# Minibinder replacements against a DUF1579 domain-containing protein

The target was a DUF1579 domain-containing protein from a Vulcanimicrobiota bacterium.

Target sequence: MLASLALVAAVAAPAKSSNAFLHDFAGSWRCSAKGEAPSLWRIGRVRGSRWVRVDWGIRPDGIPSGSAFVGYIPARGIWLYRDFHGGGSYANMHGTRASDGTWTWSGPFYPYAASRGSAPLAGRITWKRSDARHVLRTFASYDRGTLVPHGGDTCTAQ

Starting binder: MPREYDSMSDGFVLFSPEFVAMLEPMYKDPKNAIEDLEFIKAIFEIAKNKGIKIPKEQLRKLKKILRKLEREAKELEREERRRGRGRRR

Predicted complex (target, then binder):
Amino acid sequence: MLASLALVAAVAAPAKSSNAFLHDFAGSWRCSAKGEAPSLWRIGRVRGSRWVRVDWGIRPDGIPSGSAFVGYIPARGIWLYRDFHGGGSYANMHGTRASDGTWTWSGPFYPYAASRGSAPLAGRITWKRSDARHVLRTFASYDRGTLVPHGGDTCTAQ
Amino acid sequence: MPREYDSMSDGFVLFSPEFVAMLEPMYKDPKNAIEDLEFIKAIFEIAKNKGIKIPKEQLRKLKKILRKLEREAKELEREERRRGRGRRR
């Protein structure tokens, strides 16, 4: 019985987790990296879709400096994260949500210089709704097995 | 009610030559073909639902990626079904 209840809860979790990123992060956010001016981010479900769109660095004309798509892949039990930026960099990552609400994304990150023949970085991104009004994001990469932080963003609900 | 977000940039960002060119390197690992196929299908669904006309050159490239991913995903699914039938021991 207990094992059966745990299995039922685990099966039900994939249906709830297909909305988990949206529930954690949907909204409008004013975000900044250390030493940089704040910018507008918007996160929400794509109309008619289960995928979530992230736009960051949104200018007054509504054009973002970069975007991501996040989606749950039921056949694989994993989340897909794809982003791209105006300078031609992009990331192709997979991830999961931990019980404490931290999302961890791992996979290749292609900086603009890498698209000219350099190998991609082994990137790692974390996202966390730290409380009702705040989101934290970090970015890092692996350099010869050592995790090298590259900073992050702090966001406040707008 | 912050559930849906209709980005202003979908039509000229999502189907730009720059974005479509970035997709080709994303398919280097065939182990990811199932989730990569799901993403490409989602791109087409966005265009359909929002009435976006994909430029002809970009559409041709996206369809080529779609066909490649469909083949790879089918191969991966066949391998998984063979293992899932689990009677070879």

All structures and outcomes came from computer prediction, and none was measured in a laboratory.

## 1. F12L/P25I/I34Q

In the starting binder, loop residue Phe12 had no stable contact, Pro25 in helix 1 lay against target Tyr90, and Ile34 in helix 2 against target Arg76. Predicted affinity was lower for this candidate. Leu12 and Ile25 only grazed target Ile63 and Tyr90, respectively, while Gln34 still met Arg76. Both helices lost packing elsewhere, but no single replacement could be blamed.

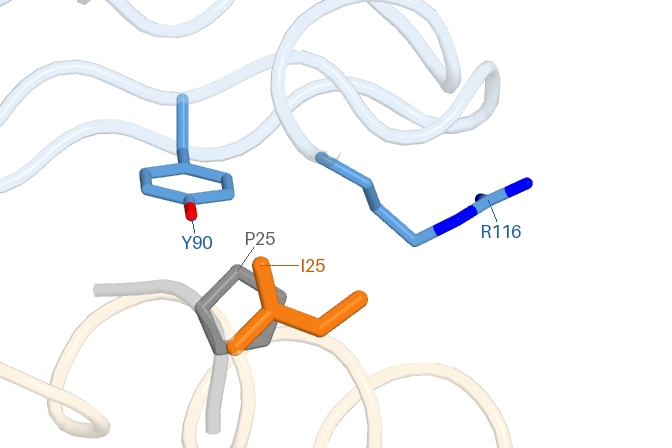
P25I near target Tyr90 and Arg116, with the old binder overlaid on the new pose, the old side chain gray, the new one orange and target residues blue. Here and below, any dashes link polar atoms that lie close in one sampled model; some don't hold up in repeat predictions, and the text doesn't count them.

## 2. G11S

Binder Gly11, in the N-terminal loop, made no lasting contact. Serine left predicted affinity essentially unchanged, and the incumbent stayed. Its hydroxyl found no steady partner in this pose.

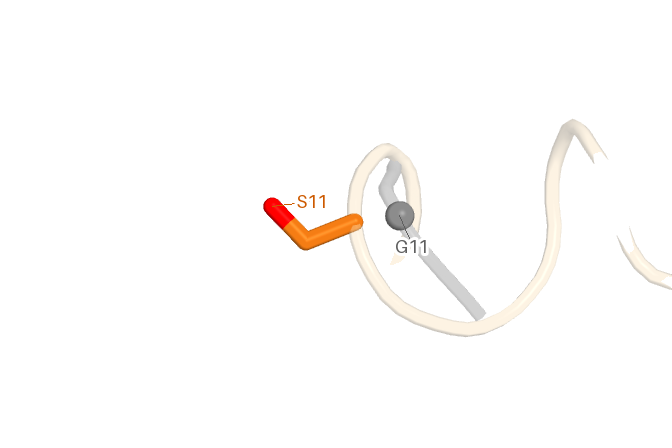
G11S, with no target residue near enough to draw.

## 3. E4R/A21G

The binder's loop residue Glu4 formed salt bridges with target Arg45 and Arg47, while Ala21 in helix 1 did not engage the target. Predicted affinity was higher, making this candidate the incumbent. Arg4 only brushed target His150, and Gly21 remained free. In a shifted pose, binder Phe12 gained a backbone hydrogen bond to target Pro64 and settled against Gly66 and Ser67. The charge reversal may have released the loop into a better position, though it was not tested alone.

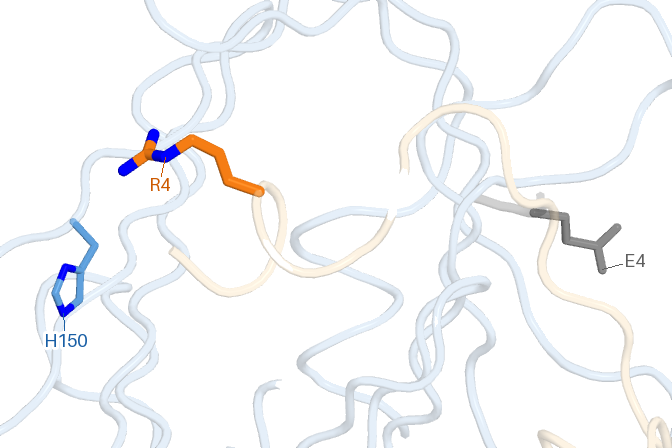
E4R beside target His150, with the old binder overlaid on the new pose.

## 4. L14V/S16G

In the binder's loop, Leu14 lightly touched target Arg53 and Phe69, and Ser16 had no regular partner. The pair gave a lower predicted affinity. Val14 kept the same faint contacts and Gly16 made none, while binder Glu35 lost target Ile78. The local contacts offered no clear explanation.

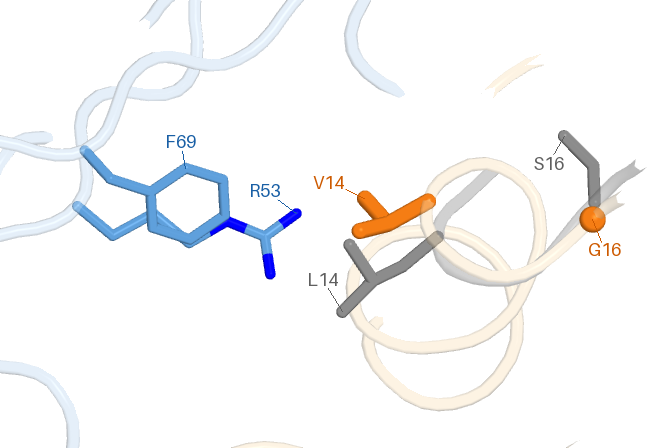
L14V/S16G with target Arg53 and Phe69.

## 5. M1Y/I34G

Binder Met1 rested against target His150, and Ile34 against Arg76. With these replacements, predicted affinity was lower. Tyr1 hydrogen-bonded to target Asp83 and nestled among His85, Phe109, Ile125 and Phe139, but Gly34 lost its contact, and nearby Glu35 and Glu38 lost packing. Glycine may have loosened helix 2 enough to outweigh the new terminal contacts.

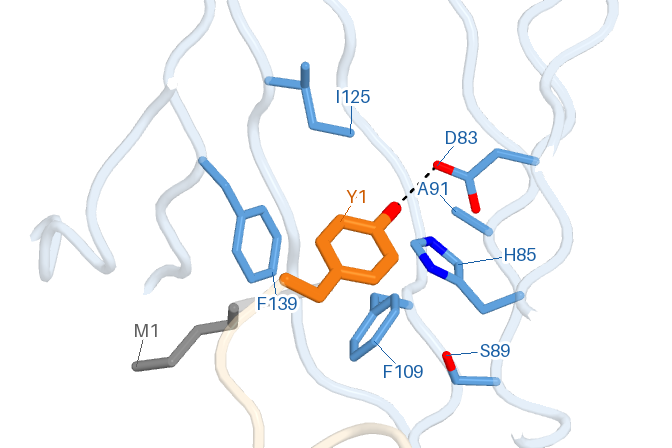
M1Y amid target Asp83, His85, Phe109, Ile125 and Phe139, with the old binder overlaid on the new pose.

## 6. Y27L

Tyr27, in the binder's first helix, had no persistent target contact. Leucine brought a higher predicted affinity and was carried forward. It only skimmed target Arg82, but binder Pro2 and Arg4 now engaged target His150, and the Asp10 backbone hydrogen-bonded to target Arg59. The benefit was probably indirect, perhaps through how the helix seated.

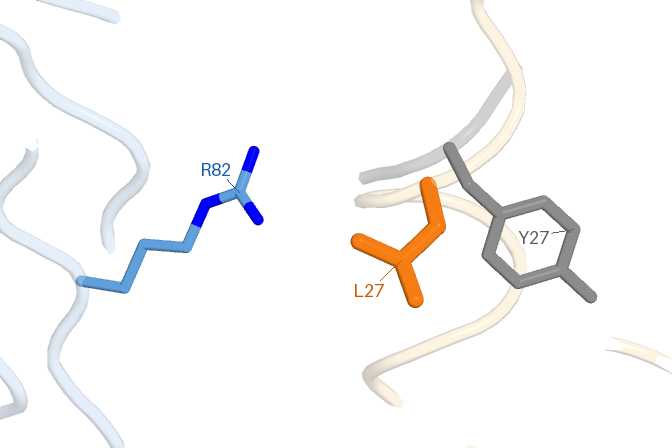
Y27L next to target Arg82.

## 7. R3N/G11Y/L27D

Binder Arg3 formed a salt bridge with target Glu36, Gly11 lay loosely by target Arg59, Ile63, Pro64, Ser65 and Gly86, and Leu27 grazed Arg82. Predicted affinity was far lower. The pose moved, and none of the new residues held a contact. The lost charge pair, crowding by tyrosine and aspartate's poor helix propensity were all plausible causes.

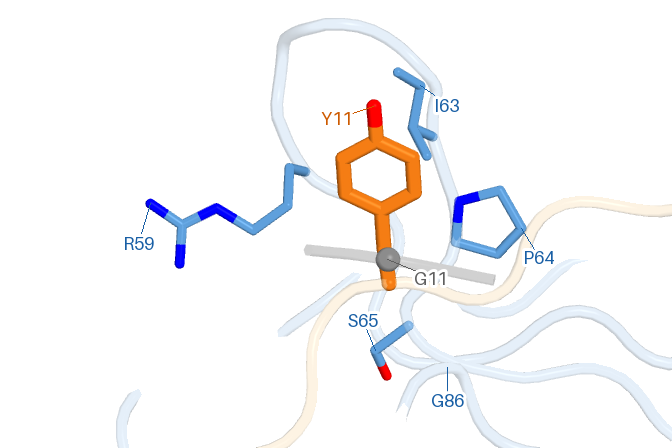
G11Y with target Arg59, Ile63, Pro64, Ser65 and Gly86.

## 8. G11S/V20I/K50N

Binder Gly11 still sat lightly against the target around Arg59 and Pro64, while Val20 in helix 1 and Lys50 in helix 2 had no stable partners. This candidate became the incumbent, with higher predicted affinity. Ser11 hydrogen-bonded to target Arg59, Asn50 brushed Arg47, and Ile20 stayed clear. Binder Asp6, Asp10 and Leu14 also gained contacts. Serine, neutral earlier, may have suited the repositioned loop, and removing lysine may have eased repulsion from Arg47, but neither effect was isolated.

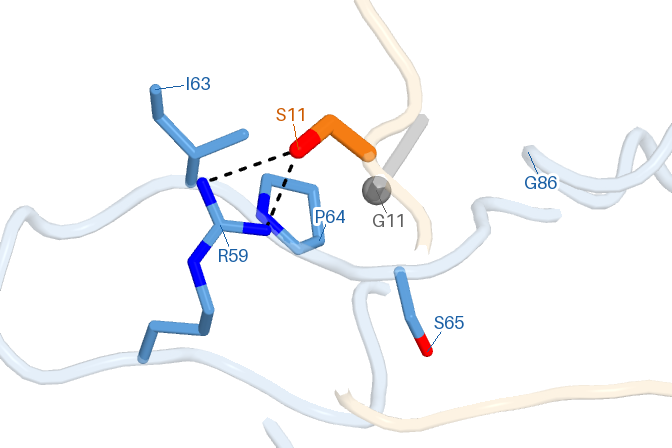
G11S with target Arg59, Ile63, Pro64, Ser65 and Gly86.

## 9. M22K/L23A/M26N

Binder Met22, Leu23 and Met26 formed a nonpolar face of helix 1 over target Phe84. Met22 also reached Gly88 and Tyr90, and Met26 reached Arg82, Tyr90 and Asn92. Replacing them left predicted affinity much lower. The pose shifted and all three lost Phe84, although Asn26 still met Tyr90 and hydrogen-bonded to Asn92. Polar or short side chains were probably poor cover for this aromatic patch.

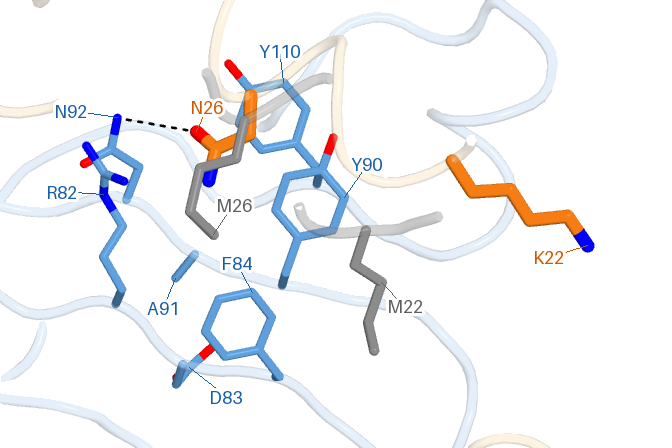
M26N and M22K near target Arg82, Phe84, Tyr90 and Asn92.

## 10. I34P

Binder Ile34 leaned on Arg76 in a target loop. Predicted affinity was lower with proline, which made no steady contact. Neighboring Glu35 lost target Ile78, and binder Asp6 lost its hydrogen bonds to target Trp56 and Ser65. Along with the glutamine and glycine candidates, this suggested a preference for a sizable nonpolar side chain against the arginine's hydrocarbon stem.

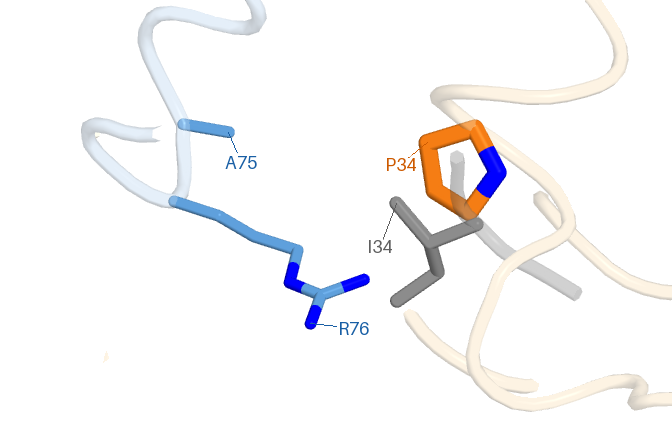
I34P beside target Ala75 and Arg76.

## 11. F12R

Binder Phe12 hydrogen-bonded through its backbone to target Pro64 and laid its ring against the strand residues Gly66, Ser67 and Phe84. Arginine gave a far lower predicted affinity. The complex could not be modelled reliably, so new contacts were unknown. A positive charge likely suited this site poorly, with target Arg53 and Arg59 nearby.

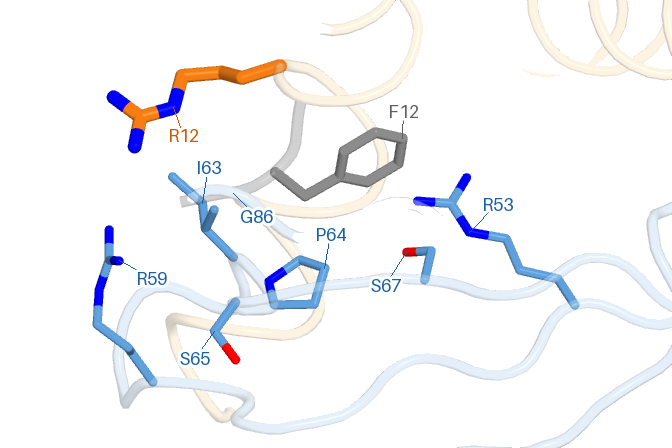
F12R overlaid on the incumbent's pose, near target Arg53, Arg59, Pro64 and Ser67.

## 12. F12H

This candidate put histidine in place of the binder's Phe12 ring, which covered target Gly66, Ser67 and Phe84. Predicted affinity was much lower. His12 held no contact in the altered pose, and binder Tyr5 and Asp6 lost partners too. Aromaticity alone seemed insufficient when the ring was smaller and more polar.

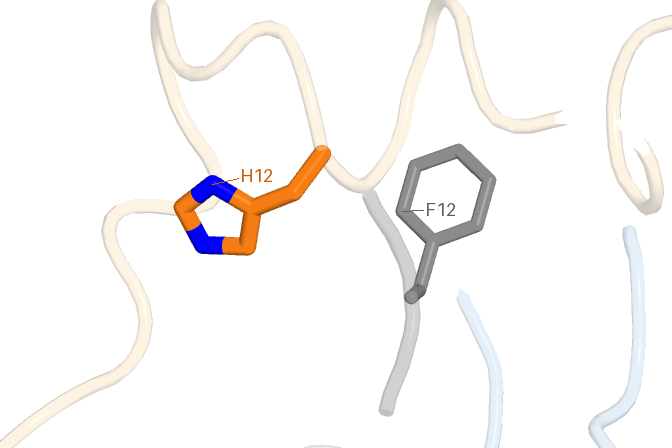
F12H, with the old binder overlaid on the new pose and no target residue within drawing range.

## 13. R4F/F12Y/E45Q

Binder Arg4 hydrogen-bonded to target His150, Phe12 occupied its site by Pro64 and Phe84, and Glu45 in helix 2 skimmed target Gly48 and Ser49. Together the replacements produced a far lower predicted affinity. Gln45 settled against target Val46 and Gly48, but Phe4 and Tyr12 disengaged as the pose changed. The site may not have accommodated tyrosine's hydroxyl, although the accompanying replacements left that uncertain.

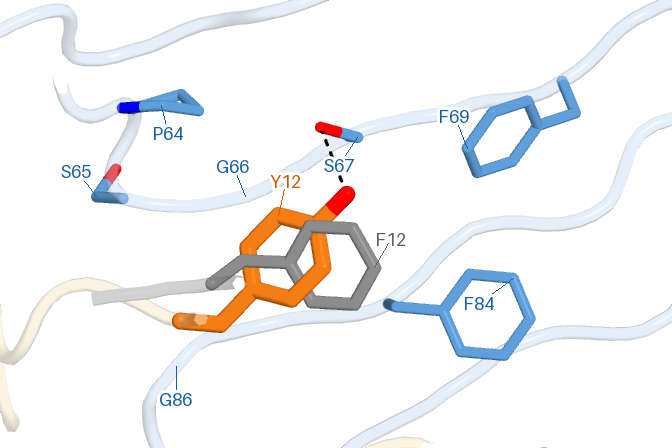
F12Y with target Pro64, Gly66, Ser67, Phe69 and Phe84.

## 14. D10L

The binder's loop residue Asp10 touched target Gly86 and hydrogen-bonded through its backbone to Arg59. With leucine, predicted affinity was far lower. The pose shifted, Leu10 found no partner, and binder Tyr5 and Asp6 lost contacts. Aspartate may have supported the loop's shape or complemented the arginine-rich surroundings.

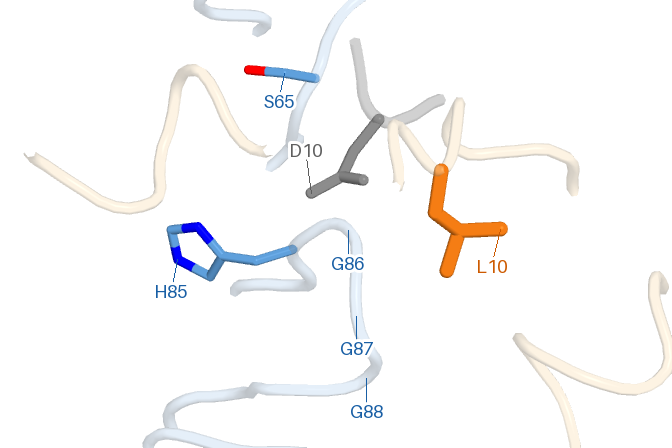
D10L near target Ser65, His85, Gly86, Gly87 and Gly88.

## 15. Y5Q

Tyr5, near the binder's N-terminus, lay against target Phe109 and Pro111. Predicted affinity was about the same with glutamine, so the incumbent stood. Gln5 merely brushed target His85, and binder Asp6 lost its hydrogen bonds. However, binder Arg4 formed a salt bridge with target Asp83 and met His85 and Phe109, which may have compensated.

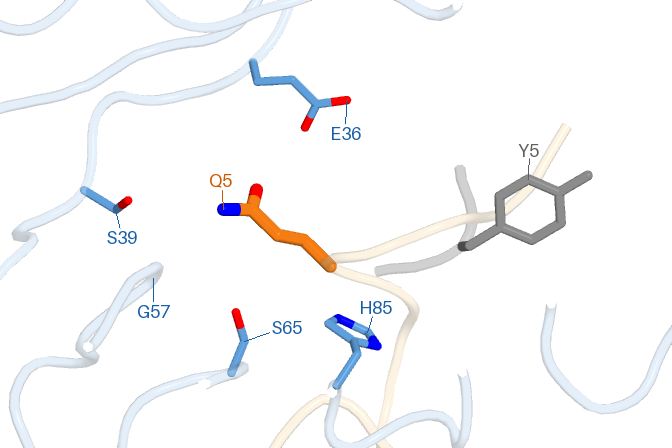
Y5Q near target Glu36, Ser39, Gly57, Ser65 and His85, with the old binder overlaid on the new pose.

## The resulting design and the target's preferences

Candidate 8 was the best overall, carrying E4R/G11S/V20I/A21G/Y27L/K50N. Its interface was modelled with confidence, and its predicted affinity was far higher than that of the starting binder.

Final binder: MPRRYDSMSDSFVLFSPEFIGMLEPMLKDPKNAIEDLEFIKAIFEIAKNNGIKIPKEQLRKLKKILRKLEREAKELEREERRRGRGRRR

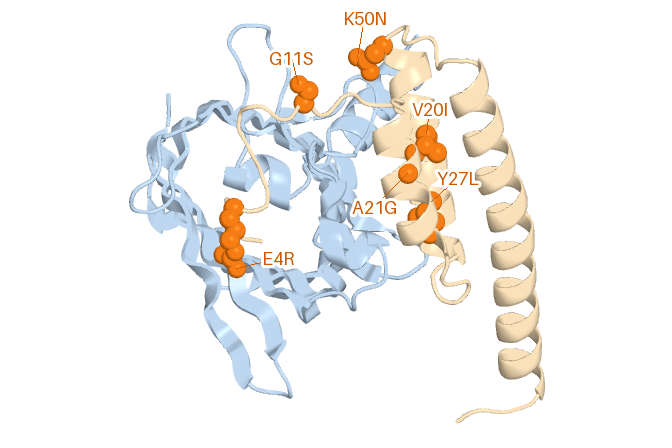
The whole final complex, with the target pale blue, the binder pale orange and side chains that differ from the start as orange spheres.

The predictions favored nonpolar cover for the target's aromatic strand residues. Binder Phe12 lay by Phe84, and Met22, Leu23 and Met26 spanned the Phe84 and Tyr90 patch. In the binder's loop, they favored Asp10 and a small residue such as serine at position 11, near target Arg59, while position 5 accepted glutamine. In the helices, they favored leucine at 27 and isoleucine at 34.

Binder Phe39, Ala42 and Ile46 covered target Trp51 and Phe69, while Glu35, Asp36, Glu38 and Glu80 paired with target Arg76, Arg82 and Arg50. These positions were never varied, so their importance was only inferred.

The predictions disfavored charged or polar replacements for Phe12, leucine at position 10, proline at 34, and trading the nonpolar face of helix 1 for polar or short side chains.